# Fitting a nanobody to a GNAT family N-acetyltransferase

How does a binder grip a short polar loop and the strands beside it? This site on a GNAT family N-acetyltransferase mixes charged side chains, threonines, a histidine and backbone groups with a few greasy residues, all of which a nanobody must accommodate. All structures here are modelled, so read every effect on binding as a prediction, not a measurement.

Target sequence: MGRLIRLDRTGHTTLTEWSATDPEAHETAAAAFRRELDSGMLASAPQADGTAEVVRELPVDAELVVLRRPIAGG

Starting nanobody: QVQLVETGGGSVQAGDSLTLSCAASERISSSANLGWYRQVPGKEREPVAALSLLIGETNYADSVEGRFTISRDNAKNTMYLRMSSLKPEDTAVYYCAAKREDSGFRPTTYWGQGTQVTVSS

In silico complex, binder last:
Amino acid sequence: MGRLIRLDRTGHTTLTEWSATDPEAHETAAAAFRRELDSGMLASAPQADGTAEVVRELPVDAELVVLRRPIAGG
Amino acid sequence: QVQLVETGGGSVQAGDSLTLSCAASERISSSANLGWYRQVPGKEREPVAALSLLIGETNYADSVEGRFTISRDNAKNTMYLRMSSLKPEDTAVYYCAAKREDSGFRPTTYWGQGTQVTVSS
Repeated sequence: MGRLIRLDRTGHTTLTEWSATDPEAHETAAAAFRRELDSGMLASAPQADGTAEVVRELPVDAELVVLRRPIAGG
Repeated sequence: QVQLVETGGGSVQAGDSLTLSCAASERISSSANLGWYRQVPGKEREPVAALSLLIGETNYADSVEGRFTISRDNAKNTMYLRMSSLKPEDTAVYYCAAKREDSGFRPTTYWGQGTQVTVSS
């Protein structure tokens, strides 16, 4: 089960979920993901080693993908 | 039903520090958002600080960044807002909040009653 969240000044908001065994749910989640990227959000997936990988497509097997607005000037 | 109770408000001078506490009546889900908001009469309630329990990250309003710190004591079901270098423009009623998501991603927000913070110059 994967989860797409947006992080902002109010904390996180879950936008959608998907599973590797439900292609329709993943397609719906991928469309929502694309709309967020098109609006200027940055997406990342937490990794087992504590780092976060920037992603440009919604991974089918990720458990969590985090959207956030890029830091201006940084 | 979660009940939240703020304490620690009061009147202080510019430059002072003040710590607000928010006690919850029961354990708050590890997937919730905890937050502090403030409201000046005639304006909408605005976010001040948030802690996502899901990912362990904090976020602050630009106007308080570097001066305010949100934290949590999970064992006591209590969250805090440490406010330092207070300014008159920080004067407001401060509310704590817990935002939970139900099955359908429709959040339910529980609010405290509010506590007044007044900062004199």

Numbering is sequential along each chain, not by an antibody scheme. Each step alters the baseline, the best design so far, and only improvements carry forward.

## Step 1: Glu101Ile

Problem: Glu101, in the binder's CDR3, rests against target Thr14 and hydrogen-bonds to its side chain and backbone. Is complex formation favoured or disfavoured by Glu101Ile?

Solution: Strongly disfavoured, the model predicts, and no reliable pose emerges. Isoleucine's side chain cannot hydrogen-bond, which probably costs the hold on Thr14.

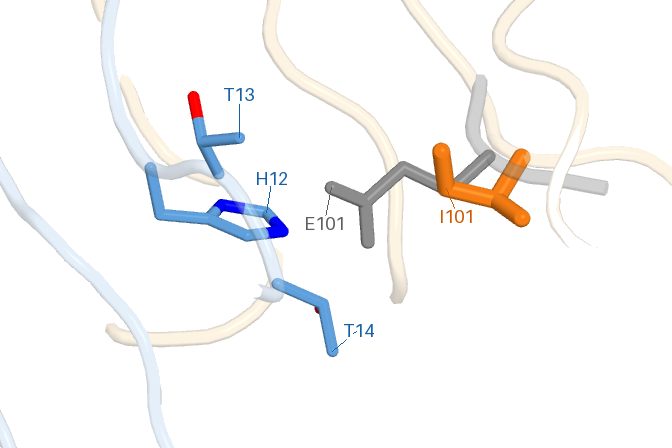
Glu101Ile overlaid on the baseline pose near target His12, Thr13 and Thr14, with the old side chain gray, the new one orange and target residues blue. Each close-up shows one of several predicted models, with close polar atoms joined by dashes; some don't hold up in repeat predictions, and the text doesn't count them.

## Step 2: Asn59Tyr

Problem: Asn59, in the binder's CDR2, touches target Asp8 and hydrogen-bonds to its backbone. Is the Asn59Tyr variant a weaker or stronger partner?

Solution: Apparently neither, as modelled, so Asn59 stays. The ring spreads over target Leu7, Asp8, Arg9 and Gly11, but the backbone bond goes. Binder Ile55 also leaves target Ile5, and binder Lys99 loses its bond to target Thr10. Gains and losses seem to cancel.

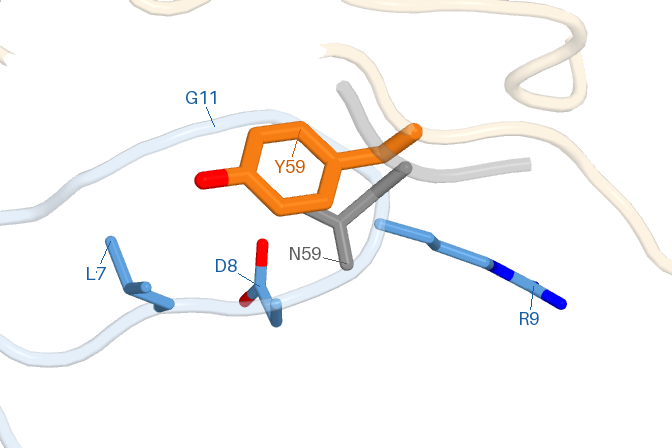
Asn59Tyr beside target Leu7, Asp8, Arg9 and Gly11.

## Step 3: Asn33Lys/Ala50Ser

Problem: Binder Asn33, in CDR1, lies against target Gly11 and His12, hydrogen-bonding to the histidine's ring and backbone. Binder Ala50, in CDR2, touches target Thr10. Asn33Lys/Ala50Ser: keep or toss?

Solution: Toss; predicted binding worsens sharply, with no dependable placement. Lysine may be too long to reproduce asparagine's bonds, though either swap could be responsible.

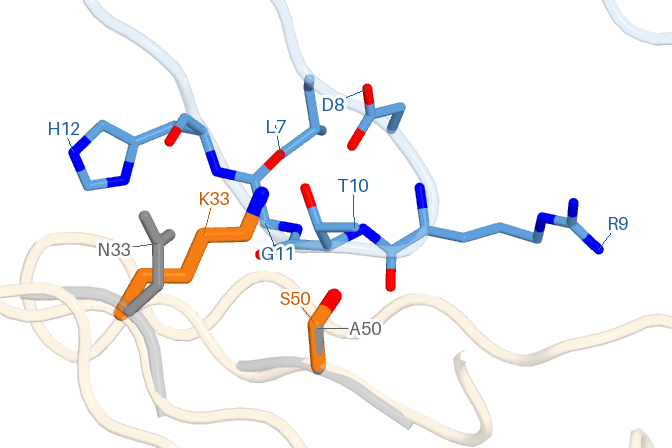
Asn33Lys/Ala50Ser overlaid on the baseline pose, near target Leu7 through His12.

## Step 4: Ala50Leu

Problem: Binder Ala50 meets target Thr10 with just a methyl group. Does Ala50Leu favour or disfavour the complex?

Solution: It heavily disfavours it in the model, which finds no convincing arrangement. The larger side chain may crowd the target's loop.

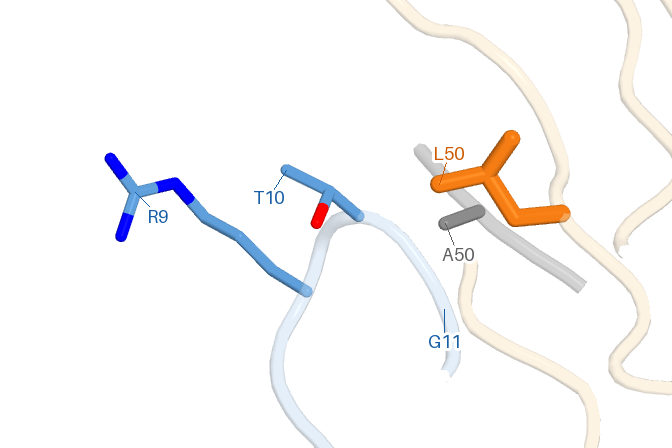
Ala50Leu near target Arg9, Thr10 and Gly11.

## Step 5: Glu101Ser

Problem: Binder Glu101 hydrogen-bonds to target Thr14. Does Glu101Ser make a weaker or stronger partner?

Solution: Much weaker, by prediction, and the pose is uncertain. Serine is polar but short and uncharged, so polarity alone seems insufficient.

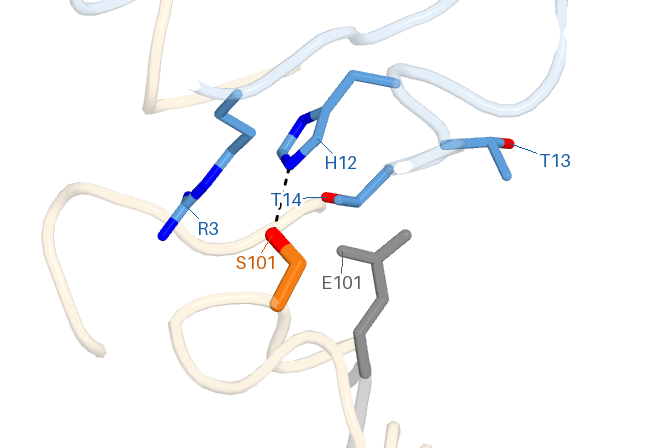
Glu101Ser near target Arg3, His12, Thr13 and Thr14.

## Step 6: Ala50Asp/Asn59Tyr

Problem: Binder Ala50 and Asn59 contact target Thr10 and Asp8, respectively. Ala50Asp/Asn59Tyr: keep or toss?

Solution: Toss; computed binding falls steeply, leaving no trustworthy pose. Asn59Tyr alone is about neutral, so suspicion falls on the aspartate, whose charge may be costly to bury against the loop.

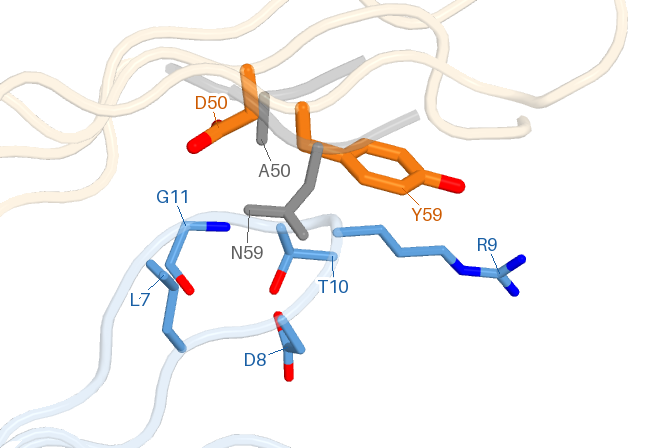
Ala50Asp/Asn59Tyr near target Leu7 through Gly11.

## Step 7: Ala50Tyr

Problem: Binder Ala50 sits against target Thr10. Is association favoured or disfavoured by Ala50Tyr?

Solution: Greatly disfavoured, the calculation suggests, with no settled binding mode. Like leucine, the ring probably demands more room than this spot comfortably offers.

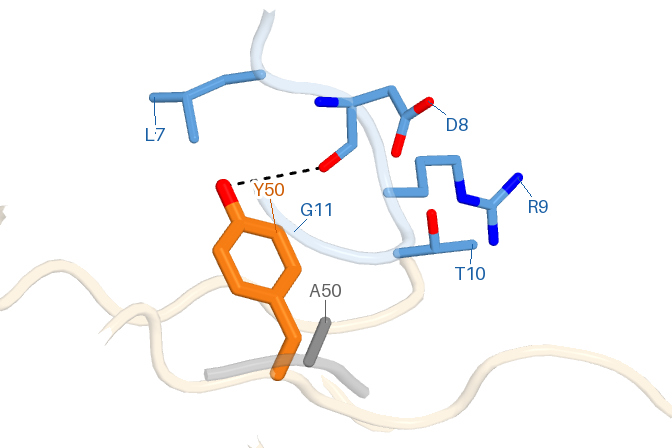
Ala50Tyr near target Leu7 through Gly11.

## Step 8: Glu101His

Problem: Binder Glu101 engages both the hydroxyl and the backbone of target Thr14. Is Glu101His a weaker or stronger partner?

Solution: Far weaker, it appears from modelling, and its placement is unresolved. Histidine can hydrogen-bond, but its ring presumably cannot match a carboxylate's geometry or charge.

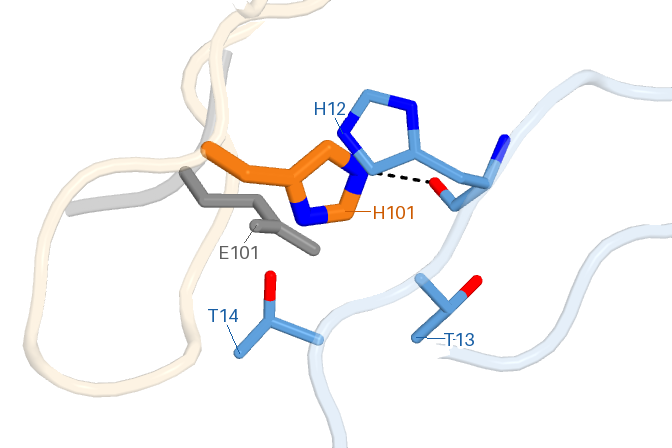
Glu101His near target His12, Thr13 and Thr14.

## Step 9: Asn33Arg/Ile55Asn

Problem: Binder Asn33 bonds to target His12, while binder Ile55, in CDR2, leans on target Ile5 and Leu7. Asn33Arg/Ile55Asn: keep or toss?

Solution: Toss; expected binding is far worse, without a credible pose. Arginine may overfill its space, and asparagine may suit the greasy patch poorly, but their effects cannot be separated.

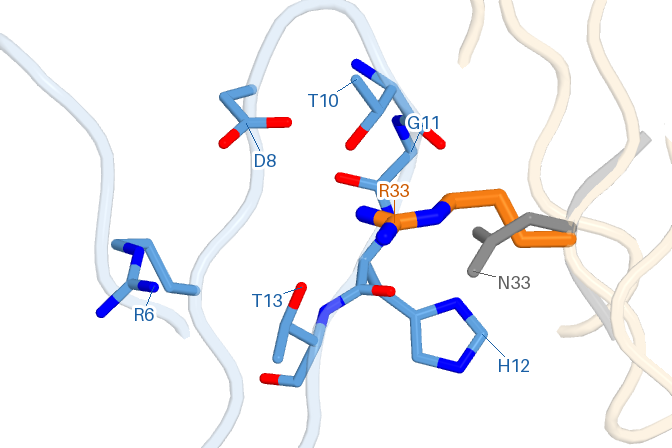
Asn33Arg overlaid on the baseline pose, near target Thr10, Gly11, His12 and Thr13.

## Step 10: Asn33Leu/Ile55Leu

Problem: Binder Asn33 makes polar contacts with target His12, and binder Ile55 nonpolar ones with target Ile5 and Leu7. Does Asn33Leu/Ile55Leu favour or disfavour the complex?

Solution: The prediction strongly disfavours it and yields no firm pose. Leucine resembles asparagine in size but lacks its bonding groups. That is the likelier cause, although Ile55Leu may contribute.

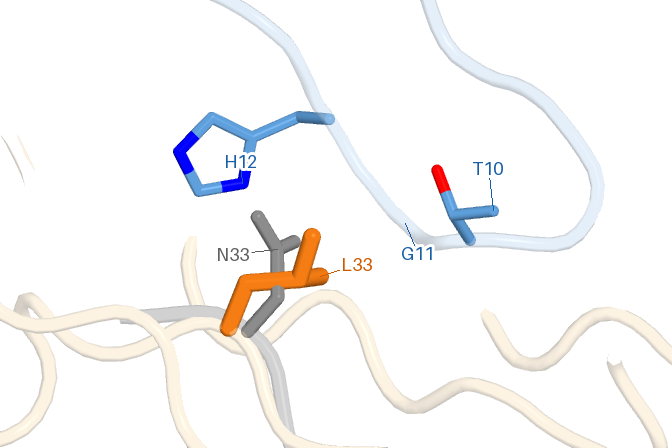
Asn33Leu overlaid on the baseline pose, near target Thr10, Gly11 and His12.

## Step 11: Glu101Thr

Problem: Binder Glu101 reaches from CDR3 to target Thr14. Is the Glu101Thr variant a weaker or stronger partner?

Solution: Much weaker, the model indicates, with no reliable docking. Isoleucine, serine, histidine and threonine all fall short, suggesting a need for glutamate's reach and its strongly hydrogen-bond-accepting carboxylate.

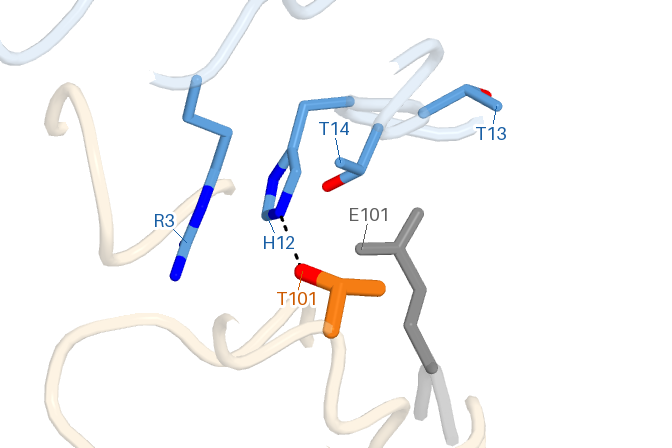
Glu101Thr near target Arg3, His12, Thr13 and Thr14.

## Step 12: Asn33Thr

Problem: Binder Asn33 touches target Gly11 and both touches and hydrogen-bonds to target His12. Asn33Thr: keep or toss?

Solution: Toss; predicted binding worsens, though less severely. Threonine retains the Gly11 contact and the bonds to His12 but no longer nestles against the histidine. Binder Lys99 gains bonds to the backbone of target Thr10 and His12, while binder Asn59 loses its bond to target Asp8. A small polar residue seems to preserve the pose, with asparagine fitting better.

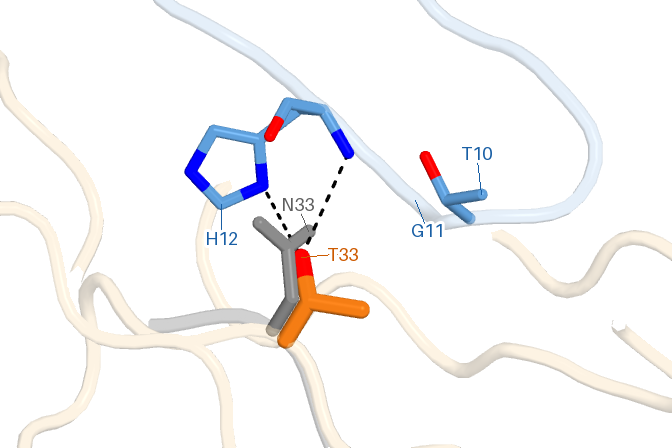
Asn33Thr beside target Thr10, Gly11 and His12.

## Step 13: Lys99Arg

Problem: Lys99, in the binder's CDR3, hydrogen-bonds to the side chain of target Thr10. Is complex formation favoured or disfavoured by Lys99Arg?

Solution: Favoured, by prediction, and this becomes the baseline. Arginine keeps that bond, lies against Thr10, and adds bonds to the backbone of target Thr10 and His12. Its broad guanidinium group can donate in several directions, which probably suits the loop's carbonyl oxygens.

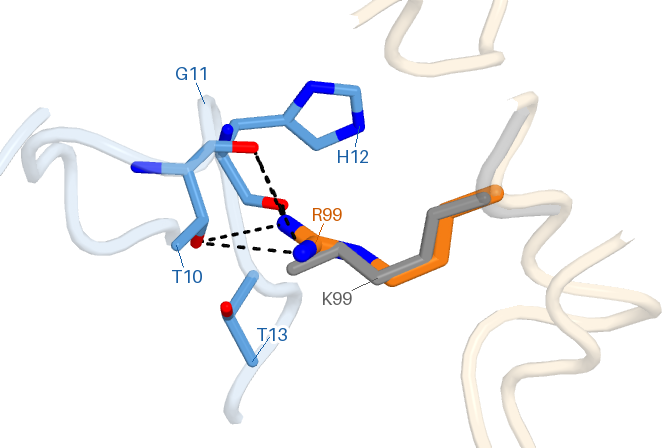
Lys99Arg beside target Thr10, Gly11, His12 and Thr13.

## Step 14: Gly56Leu/Gly104Tyr

Problem: Neither Gly56 in the binder's CDR2 nor Gly104 in its CDR3 consistently touches the target. Is Gly56Leu/Gly104Tyr a weaker or stronger partner?

Solution: Stronger, it appears from modelling, so both swaps join Arg99 in the baseline. Neither new residue makes a lasting target contact, so contacts do not explain the gain. Replacing flexible glycines might steady the binding loops, but neither swap can be credited alone.

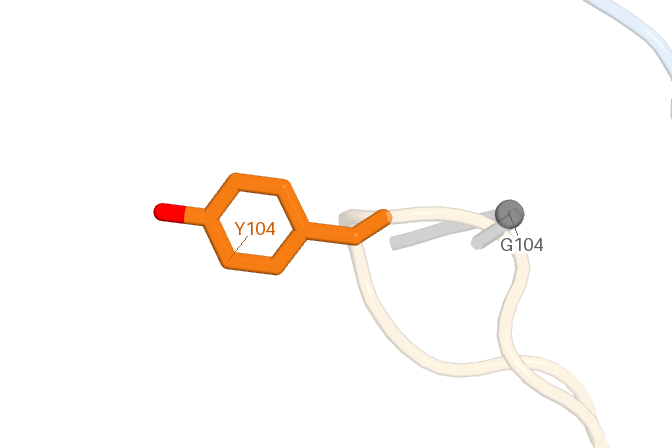
Gly104Tyr with the previous binder overlaid on the new pose and no target residue close enough to draw.

## Step 15: Ser52Phe/Arg99Leu

Problem: Binder Ser52, in CDR2, touches and hydrogen-bonds to target His12, and binder Arg99 bonds to target Thr10 and His12. Ser52Phe/Arg99Leu: keep or toss?

Solution: Toss; computed binding drops sharply, and no clear pose remains. Both swaps remove hydrogen-bonding groups from around the polar loop, and phenylalanine adds bulk. Either could account for the loss.

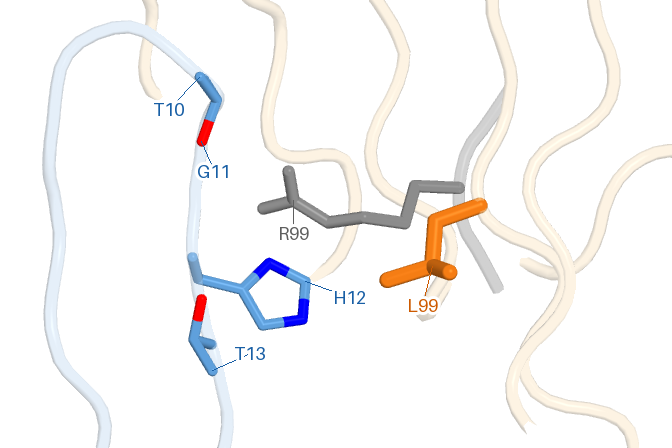
Arg99Leu overlaid on the baseline pose, near target Thr10, Gly11, His12 and Thr13.

## Step 16: Ala50Leu/Phe105Ile

Problem: Binder Ala50 touches target Thr10, and binder Phe105, in CDR3, covers target Thr14 and Glu17. Does Ala50Leu/Phe105Ile favour or disfavour the complex?

Solution: It strongly disfavours it, the model predicts. Leu50 still touches Thr10, but Ile105 has no stable target contact, and binder Glu101 shifts its packing from target Thr14 to His12. Losing the ring may loosen CDR3, yet Ala50Leu is damaging alone in step 4, so the cost of Phe105Ile is unclear.

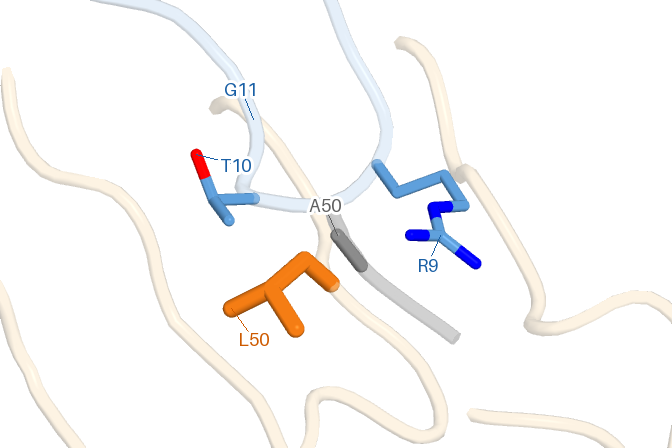
Ala50Leu beside target Arg9, Thr10 and Gly11.

## Step 17: Ala32Pro/Asn33Gly

Problem: In the binder's CDR1, Ala32 only grazes target His12, while Asn33 hydrogen-bonds to it and touches target Gly11. Is Ala32Pro/Asn33Gly a weaker or stronger partner?

Solution: Weaker, as modelled, so the baseline stands. Pro32 presses against His12 and forms a backbone-to-backbone bond with it, but Gly33 merely brushes target Thr10 and Gly11. Binder Ser52 and Leu54 gain contacts with target Gly11 and Leu64, respectively. Meanwhile, binder Ser31 loses its bond to His12, Pro47 its contact with Thr10, and Glu101 its bond to the Thr14 backbone. The added packing seems not to repay the lost hydrogen bonds.

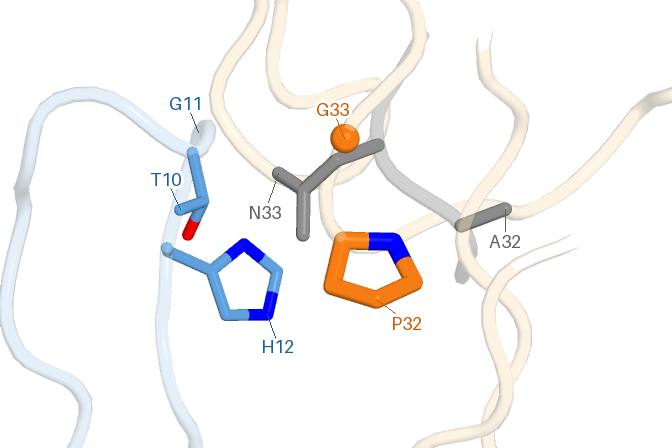
Ala32Pro/Asn33Gly beside target Thr10, Gly11 and His12.

## What does this target want from a binder?

The best design, Gly56Leu/Lys99Arg/Gly104Tyr, is predicted to bind far better than the start, although its modelled interface is only moderately certain.

Final nanobody: QVQLVETGGGSVQAGDSLTLSCAASERISSSANLGWYRQVPGKEREPVAALSLLILETNYADSVEGRFTISRDNAKNTMYLRMSSLKPEDTAVYYCAARREDSYFRPTTYWGQGTQVTVSS

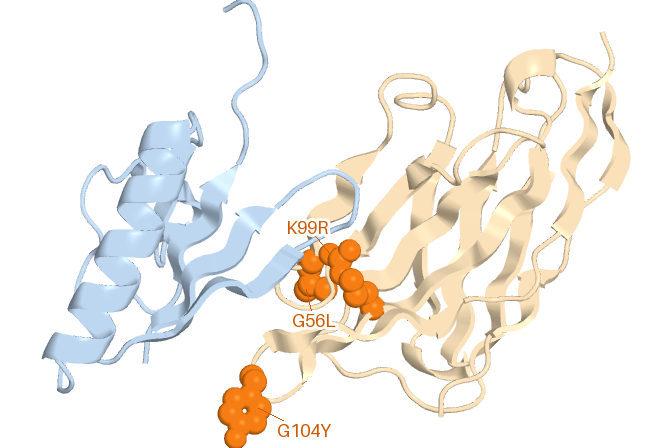
The final complex, with the target pale blue, the binder pale orange and side chains that differ from the start as orange spheres.

The predictions favour precise hydrogen bonding along the target's stretch from Thr10 to Thr14. On the binder, that means arginine at 99 for the loop backbone, glutamate at 101 for Thr14, and a compact polar residue, preferably asparagine, at 33 for His12. Ser52 and the Ser31 backbone also bond to that histidine, while little Ala50 sits against Thr10.

Around this core, binder Leu54 and Ile55 cover the target's greasy Ile5/Leu7 patch, and binder Phe105 covers target Thr14 and Glu17. Binder Glu57 and Asp62 form salt bridges with target Arg68 and Arg9, respectively. These roles are modelled, but no single swap tests them. Binder position 59 tolerates tyrosine, and Leu56 with Tyr104 helps as a pair without steady target contact.

The predictions argue against bulk or negative charge at binder position 50, replacing Glu101, and probably long or greasy side chains at 33. Above all, they discourage trading hydrogen bonds to this loop and strand for nonpolar surface.